A threonine on a helix of the target, an SCP2 sterol-binding domain-containing protein from Actinomycetes, sits where all three binding loops of a 118-residue nanobody meet. Every structure and every effect on binding described here is a computed prediction, not a measurement.

Target sequence: MASDTQKPKFGTVEVYELLANILNADPKWRDLAKPISYTMVYAYTAPIDKRFLLKFHQGEVVEVRDLLPGEEATADFVISGAPMVWRDLIQQKLSPTVAMASGKVKIKGSQAALLRHMKRFNYLISQLCSMDLEFS

Starting nanobody: EVQLQESGGGLVQAGGSLRLSCAASGSTSSIVMHGWYRQAPGKQREVVAVIFSNGLIIYVDSVKGRFTISRDNAKNTVYLQMNSLKPEDTAVYYCNVVLDGPYDLEEWGKGTLVTVSS

In silico complex, binder last:
């Protein structure tokens, strides 16, 4: 689409910075996510080897970070997968539940608690899918 | 499209047992997660037990060791065996499936009431 500032590169923190702005401005997200205050880490294994932290307070994203290699970070959930798996999720070639069912993502944190929040996670992935991302 | 039919709820005394059934019909080969959630009065709906198509099973901690989820693939039916029931297990139990696809598409049963008296 027309805004070139809206085409962040897959596997970079700019994707999650744009996502945070979209979610915070979205009344449907704000209502859906009102009860949540937790920290998520989205981890991309090699060759990207990046961890992106999003902190939520009552549904609002209040912090987005590109974690340094080896940096300790407290998170309620860490979702890890290969870059191809993340690409497939974002391009709607793989649903989050199928990714869990096939073992393509690994989750650190309470799996039962994550399932409680799956509707919010699915919503978040759908917003990532709607972004015009550069995959080169 | 998947339709869900639940059965097995009822009134039982503490320490007793119930077995819930959820039969799925329609496009059942697309199911990637099948299981049970519950909603107690004044509380939010929570996962109880789910079984994924790859065999992964997740239980909420409060039911581990007391509840067992199982699946009969020939009947496309998931069972929840609930033993050693406690009053805090009182809730409406909902069958849930997630379908294979580019996004999680859920179907829910109408719910079946389980009441555990002390």
């Amino acid at each position: 689409m027309a805004s070139d500032t809206q085409k962040p590169k897959f596997g970079t923190v700019e994707v999650y910075e744009l996502l945070a702005n979209i979610l915070n401005a979205d009344p449907k997200w704000r209502d859906l996510a009102k009860p949540i205050s937790y920290t998520m880490v989205y981890a991309y294994t090699a060759p990207i080897d990046k961890r992106f932290l999003l902190k939520f307070h009552q549904g609002e994203v209040v912090e987005v970070r590109d974690l340094l290699p080896g940096e300790e970070a407290t998170a309620d959930f860490v979702i890890s997968g290969a870059p191809m798996v993340w690409r497939d999720l974002i391009q709607q070639k793989l649903s989050p539940t199928v990714a869990m069912a096939s073992g393509k993502v690994k989750i650190k944190g309470s799996q039962a608690a994550l399932l409680r929040h799956m509707k919010r996670f699915n919503y978040l992935i759908s917003q990532l899918c709607s972004m015009d991302l550069e995959f080169s | 499209e998947v339709q869900l039919q639940e059965s097995g709820g009822g009134l039982v005394q503490a320490g007793g047992s119930l077995r819930l059934s959820c039969a799925a019909s329609g496009s059942t080969s697309s199911i990637v997660m099948h299981g049970w959630y519950r909603q107690a009065p004044g509380k939010q709906r929570e996962v109880v037990a789910v079984i994924f198509s790859n065999g992964l099973i997740i239980y909420v901690d409060s039911v581990k060791g007391r509840f067992t989820i199982s699946r009969d693939n020939a009947k496309n039916t998931v069972y929840l065996q609930m033993n050693s029931l406690k009053p805090e297990d009182t809730a409406v139990y909902y069958c849930n499936v997630v379908l294979d696809g580019p996004y999680d598409l859920e179907e829910w049963g109408k719910g079946t009431l389980v009441t555990v008296s002390s």

Numbering runs sequentially along each chain, with no antibody scheme. The threonine is target T97. At the start it touches binder V32 and M33 in CDR1, F52 in CDR2, and V98 and D104 in CDR3. Binder I58 rests on a second helical stretch, target Q111, A112 and L115. Both chains have a V98, so watch which is meant. Each candidate is made by editing the parent, the best design so far.

## Candidate 1: D100->W

Relative to the parent, D100->W gives an equivalent predicted binder. This CDR3 aspartate only grazes target V98, whereas tryptophan rests against it. The added nonpolar contact brings no clear benefit, and the parent stays.

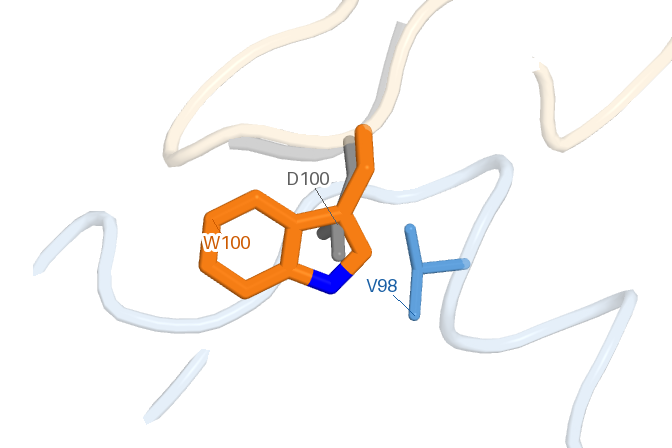
D100->W, with the old side chain in gray, the new one in orange and target V98 in blue. Each close-up shows one of several predicted models, with close polar atoms joined by dashes; the discussion ignores those that don't recur across predictions.

## Candidate 2: I58->N

If you make I58->N in CDR2, predicted binding drops steeply. Isoleucine lies against target Q111, A112 and L115, and with asparagine the binder cannot be placed reliably. A polar amide probably suits this largely nonpolar patch poorly. I58 stays.

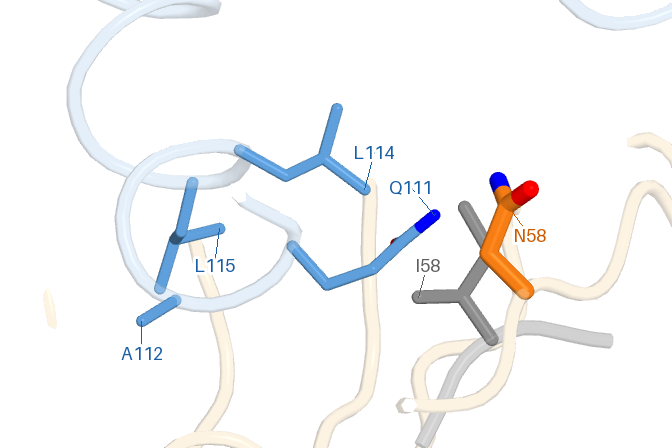
I58->N beside target Q111, A112, L114 and L115.

## Candidate 3: Y59->L and D100->Y

Together, Y59->L and D100->Y are neutral for predicted affinity. In CDR2, leucine skims target A112 just as tyrosine does. In CDR3, the new ring makes fuller contact with target V98 than aspartate, again without evident reward. Neither edit is kept.

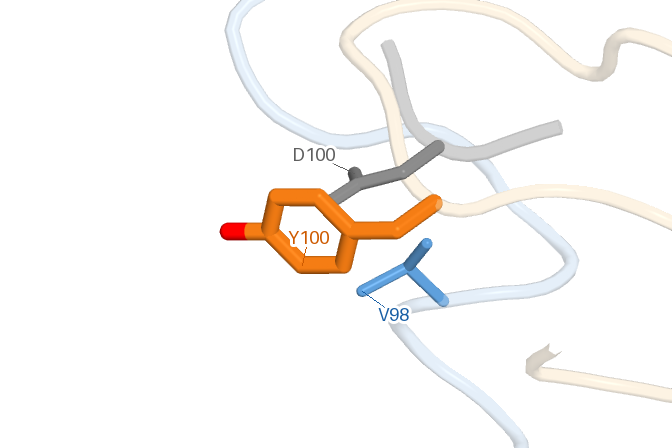
D100->Y beside target V98.

## Candidate 4: I58->F

Checked in silico, I58->F looks like a major downgrade. Isoleucine's fit against target Q111, A112 and L115 gives way to an uncertain complex. Phenylalanine is also hydrophobic, so the likely trouble is the shape of its broad, rigid ring. The edit is dropped.

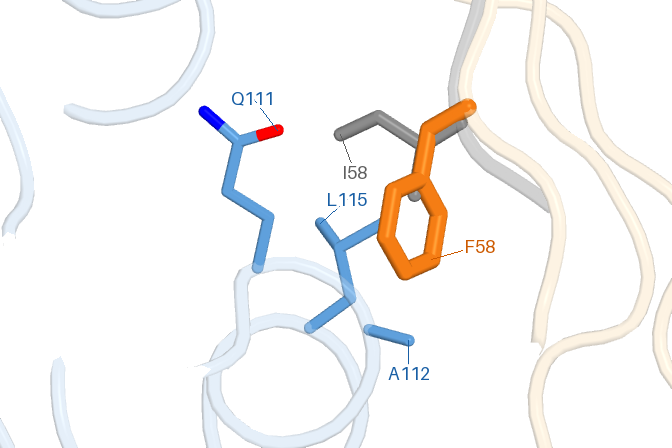
I58->F laid onto the parent's pose, with target Q111, A112 and L115.

## Candidate 5: D104->W

When it comes to D104->W, modelled binding gets far worse. This CDR3 aspartate hydrogen-bonds to target S95, T97 and N122, and to the T97 backbone. Tryptophan is much larger and cannot accept those bonds, which may be why no dependable arrangement emerges. D104 stays.

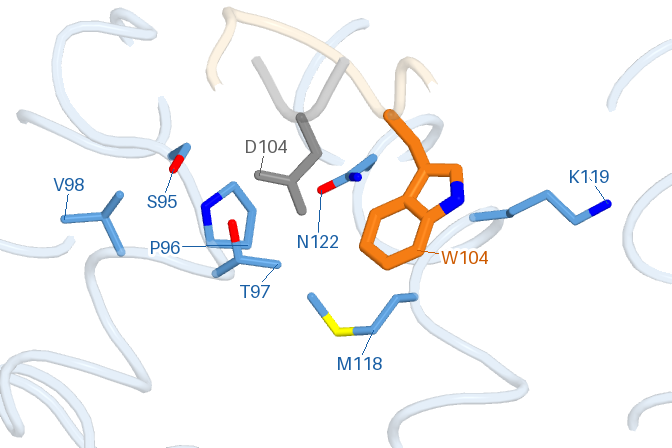
D104->W among target S95, P96, T97, V98, M118, K119 and N122.

## Candidate 6: V98->I

Compared with the parent, V98->I makes a poorer predicted binder. The binder's valine, in CDR3, sits against target T97, while the isoleucine variant has no trustworthy placement. Only a methylene group is added, suggesting little spare room here. Valine is retained.

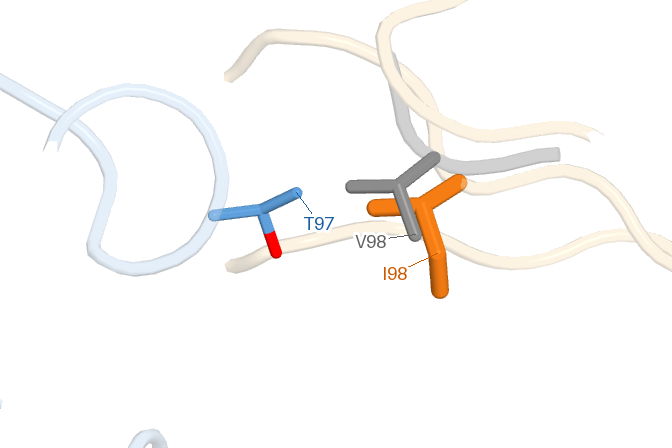
Binder V98->I beside target T97.

## Candidate 7: V98->I and P102->K

If you combine V98->I with P102->K, expected binding goes down. In the parent these CDR3 residues touch target T97 and Q92 respectively, but the variant's contacts are too uncertain to read. Since V98->I is unfavorable alone, we cannot tell what trading rigid proline for flexible, charged lysine does. Both edits are discarded.

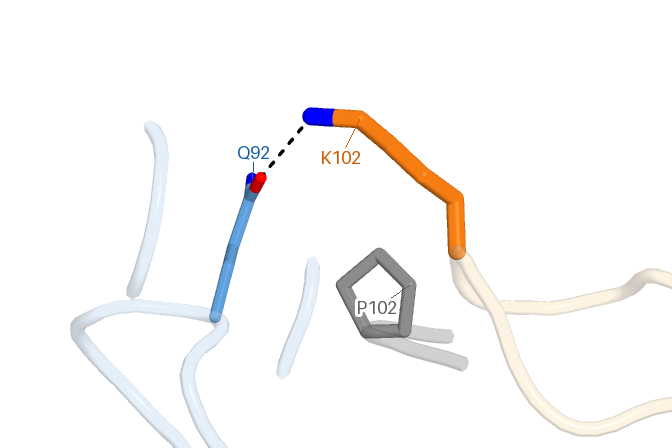
P102->K beside target Q92.

## Candidate 8: D100->F

The D100->F edit leaves computed affinity about the same. Phenylalanine leans on target V98, which aspartate scarcely reaches. Three different aromatics have now made this contact to no clear advantage, so covering that valine from here seems to matter little. The starting design remains the parent.

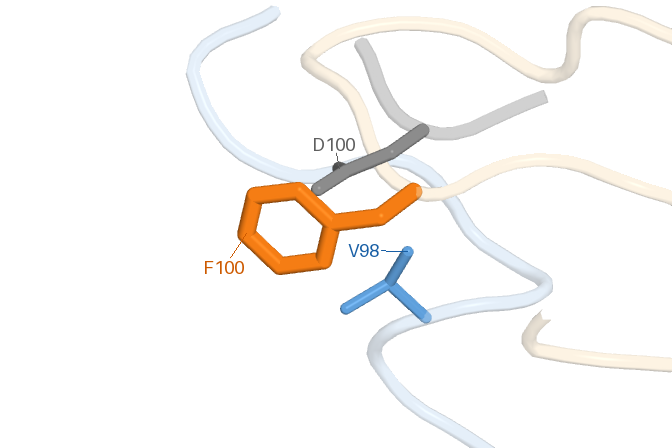
D100->F beside target V98.

## Candidate 9: D100->N

In silico, D100->N looks like an upgrade. Asparagine brushes target V98 as lightly as aspartate does, so the contacts do not explain the gain. Removing the charge cannot be the whole story, because the aromatics remove it too. Perhaps the loop prefers a residue that is neutral yet still small and polar. This candidate becomes the parent.

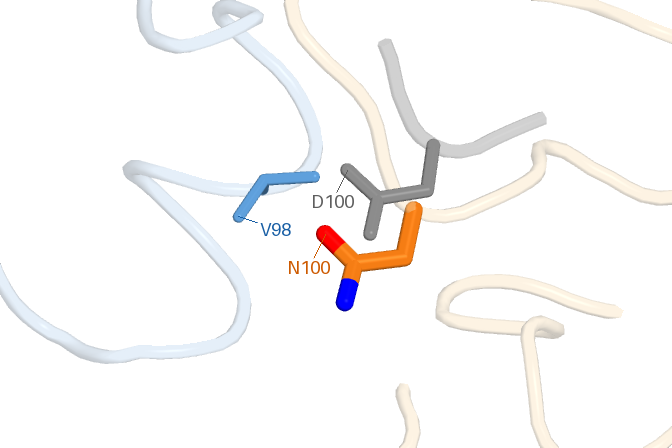
D100->N beside target V98.

## Candidate 10: S53->R and I58->D

With S53->R and I58->D in CDR2, predicted binding gets much worse. The parent's serine hardly reaches target A101, its isoleucine covers Q111, A112 and L115, and the variant finds no convincing position. A carboxylate on that patch is a plausible culprit, given the asparagine result at 58, but the bulky arginine may contribute. Neither is kept.

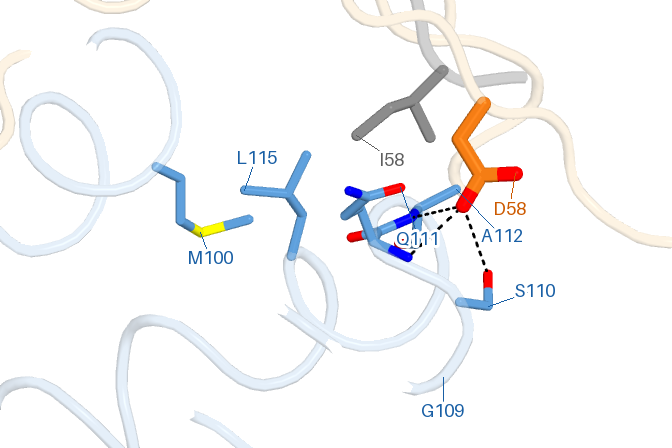
I58->D near target M100, Q111, A112 and L115.

## Candidate 11: V32->E

Relative to the parent, V32->E makes a far poorer binder in the prediction. This CDR1 valine meets target V98 in a nonpolar contact, and with glutamate the docking is unresolved. Burying a charge against that helix is probably costly. V32 stays.

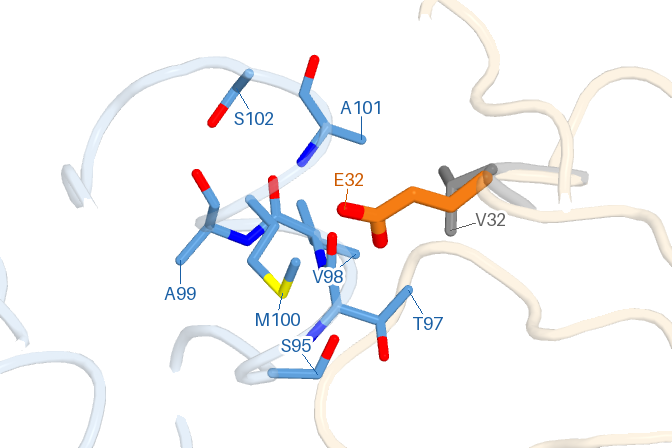
V32->E laid onto the parent's pose, near target S95, T97, V98 and A101.

## Candidate 12: D104->S

Make D104->S, and modelled binding goes down. Serine only skims target S95, P96 and N122, giving up aspartate's hydrogen bonds to S95, T97 and N122. The backbone bond between binder G101 and target S95 also disappears. Serine is polar but seems too short to anchor the loop, and the edit is rejected.

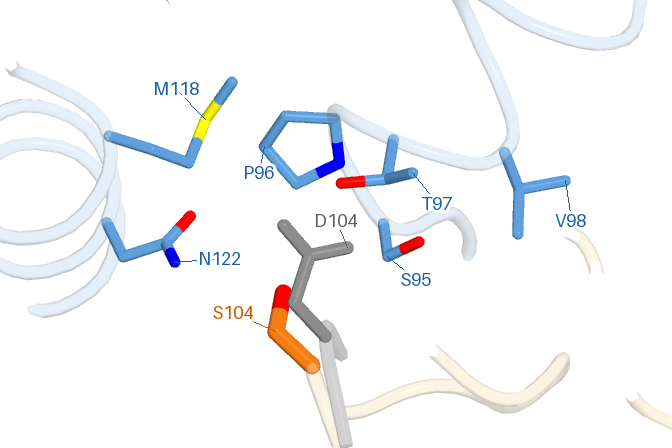
D104->S among target S95, P96, T97, V98, M118 and N122.

## Candidate 13: I58->M and G101->Q

The pair I58->M and G101->Q enhances predicted affinity. Methionine lies against target Q111 and L114, where isoleucine meets Q111, A112 and L115. In CDR3, glutamine loses glycine's backbone bond to target S95 and only brushes S95 and V98.

The interface shifts elsewhere too. Binder V50 and V60 now reach target L115, and binder N54 gains a hydrogen bond to the target M100 backbone. Binder P102 loses contact with target K93, and D104 loses its bond to target N122. Flexible, nonpolar methionine may let CDR2 settle more closely, but neither edit is tested alone, so the credit belongs to the pair. Both enter the new parent.

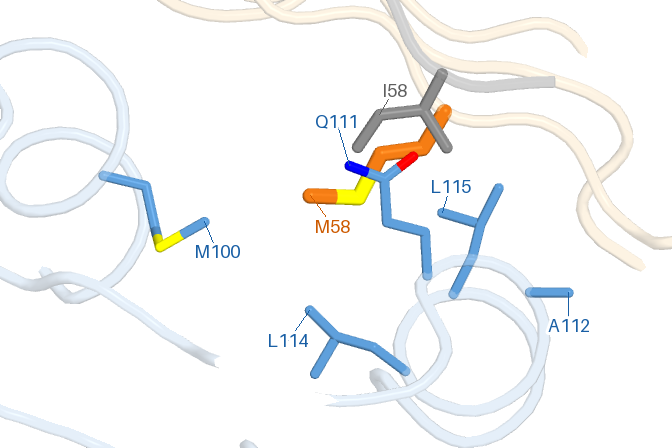
I58->M among target M100, Q111, A112, L114 and L115.

## Candidate 14: V32->Q

Checked computationally, V32->Q looks like a severe downgrade. The parent's valine nestles against target T97 and V98, while the glutamine variant cannot be positioned with confidence. Glutamine is neutral, so charge alone is unlikely to explain the earlier glutamate result. Both side chains are probably too long and polar for this spot. V32 stays.

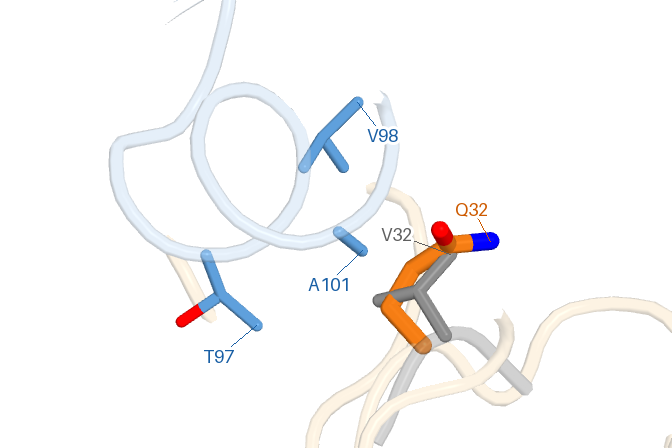
V32->Q beside target T97, V98 and A101.

## Candidate 15: F52->D and S53->I

As for F52->D with S53->I, expected binding gets far worse. The phenylalanine spans target T97, M100 and A101, the serine just grazes A101, and the variant yields no reliable complex. Replacing a broad ring with a short, charged group is the likelier cause, although the two edits are not separated. Both are dropped.

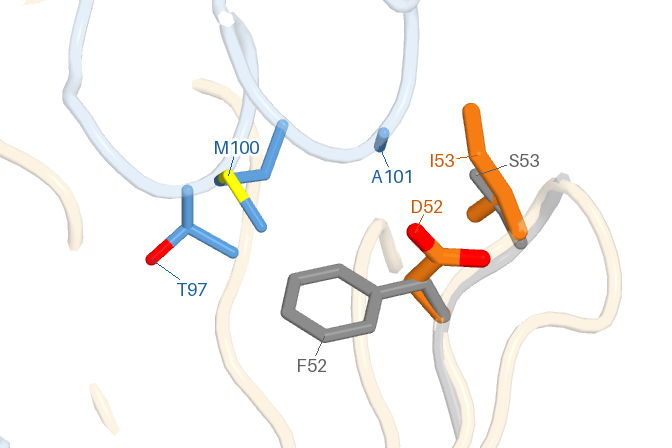
F52->D and S53->I laid onto the parent's pose, with target T97, M100 and A101.

## Candidate 16: V50->F

Against the parent, V50->F makes a much poorer predicted binder. This CDR2 valine already touches target L115, and phenylalanine leaves the binder's placement in doubt. The larger ring probably crowds a contact that valine fills adequately. V50 stays.

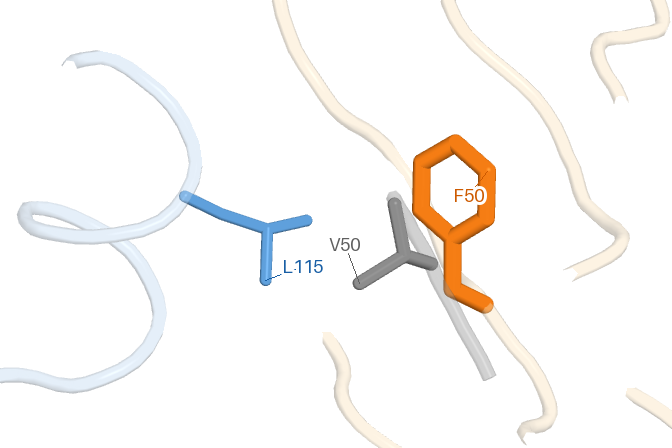
V50->F beside target L115.

## Candidate 17: F52->Y

If you make F52->Y, predicted binding goes up. Tyrosine preserves the ring's contacts with target T97, M100 and A101, while binder Y103 loses a hydrogen bond to target Q92. No new bond appears for the added hydroxyl, so the contacts leave the improvement unexplained. The edit is carried forward.

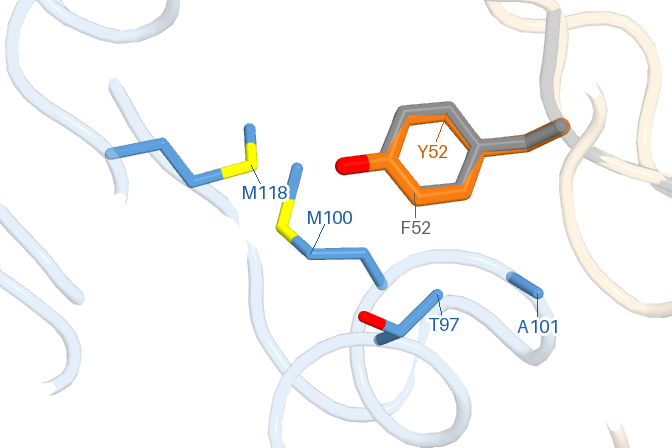
F52->Y beside target T97, M100, A101 and M118.

## Candidate 18: M33->Q

The M33->Q edit is neutral for modelled affinity. In CDR1, glutamine rests on target T97 as methionine does. The two have similar reach, which may matter more here than polarity. The parent keeps M33.

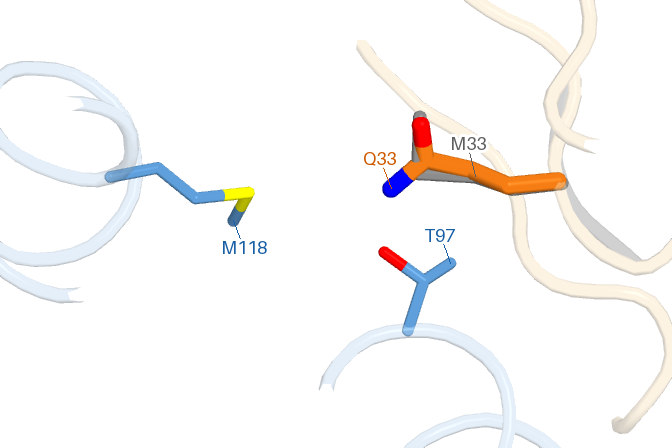
M33->Q beside target T97 and M118.

## The resulting design

The best design overall is candidate 17, which carries F52->Y, I58->M, D100->N and G101->Q. It is predicted to bind far better than the start, with a confidently modelled interface.

Final sequence: EVQLQESGGGLVQAGGSLRLSCAASGSTSSIVMHGWYRQAPGKQREVVAVIYSNGLIMYVDSVKGRFTISRDNAKNTVYLQMNSLKPEDTAVYYCNVVLNQPYDLEEWGKGTLVTVSS

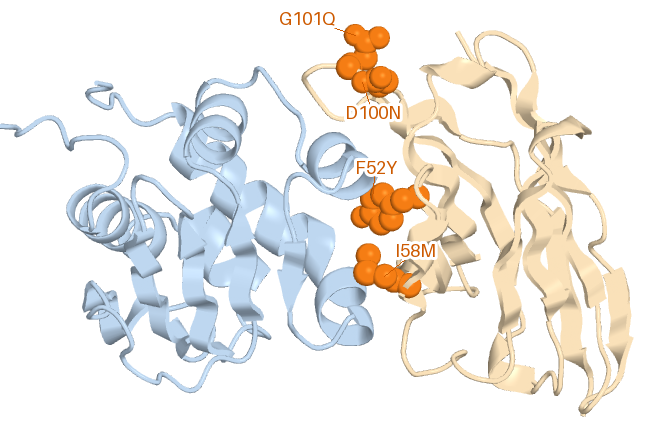
The final complex, with the target in pale blue, the binder in pale orange and the side chains that differ from the start as orange spheres.

## What this target wants

The predictions favor a close fit around target T97. Aspartate at binder 104 supplies hydrogen bonds to target S95 and T97, compact valines suit binder 32 and 98, and an aromatic at 52, preferably tyrosine, covers target T97, M100 and A101. Binder N54 and P102 add hydrogen bonds to the target backbone.

Around target L115, they favor nonpolar side chains without rings. The final binder has valines at 47, 50 and 60 and methionine at 58, the last favored in company with glutamine at 101. Nearby, framework D61 forms a salt bridge with target R116, though no edit tests it.

Binder positions 33 and 59 appear more forgiving, and 100 tolerates aromatics while doing best with asparagine. The predictions argue against long polar residues at 32, polar or aromatic ones at 58, extra bulk at 50 or 98, replacing the aspartate at 104 and, probably, losing the ring at 52.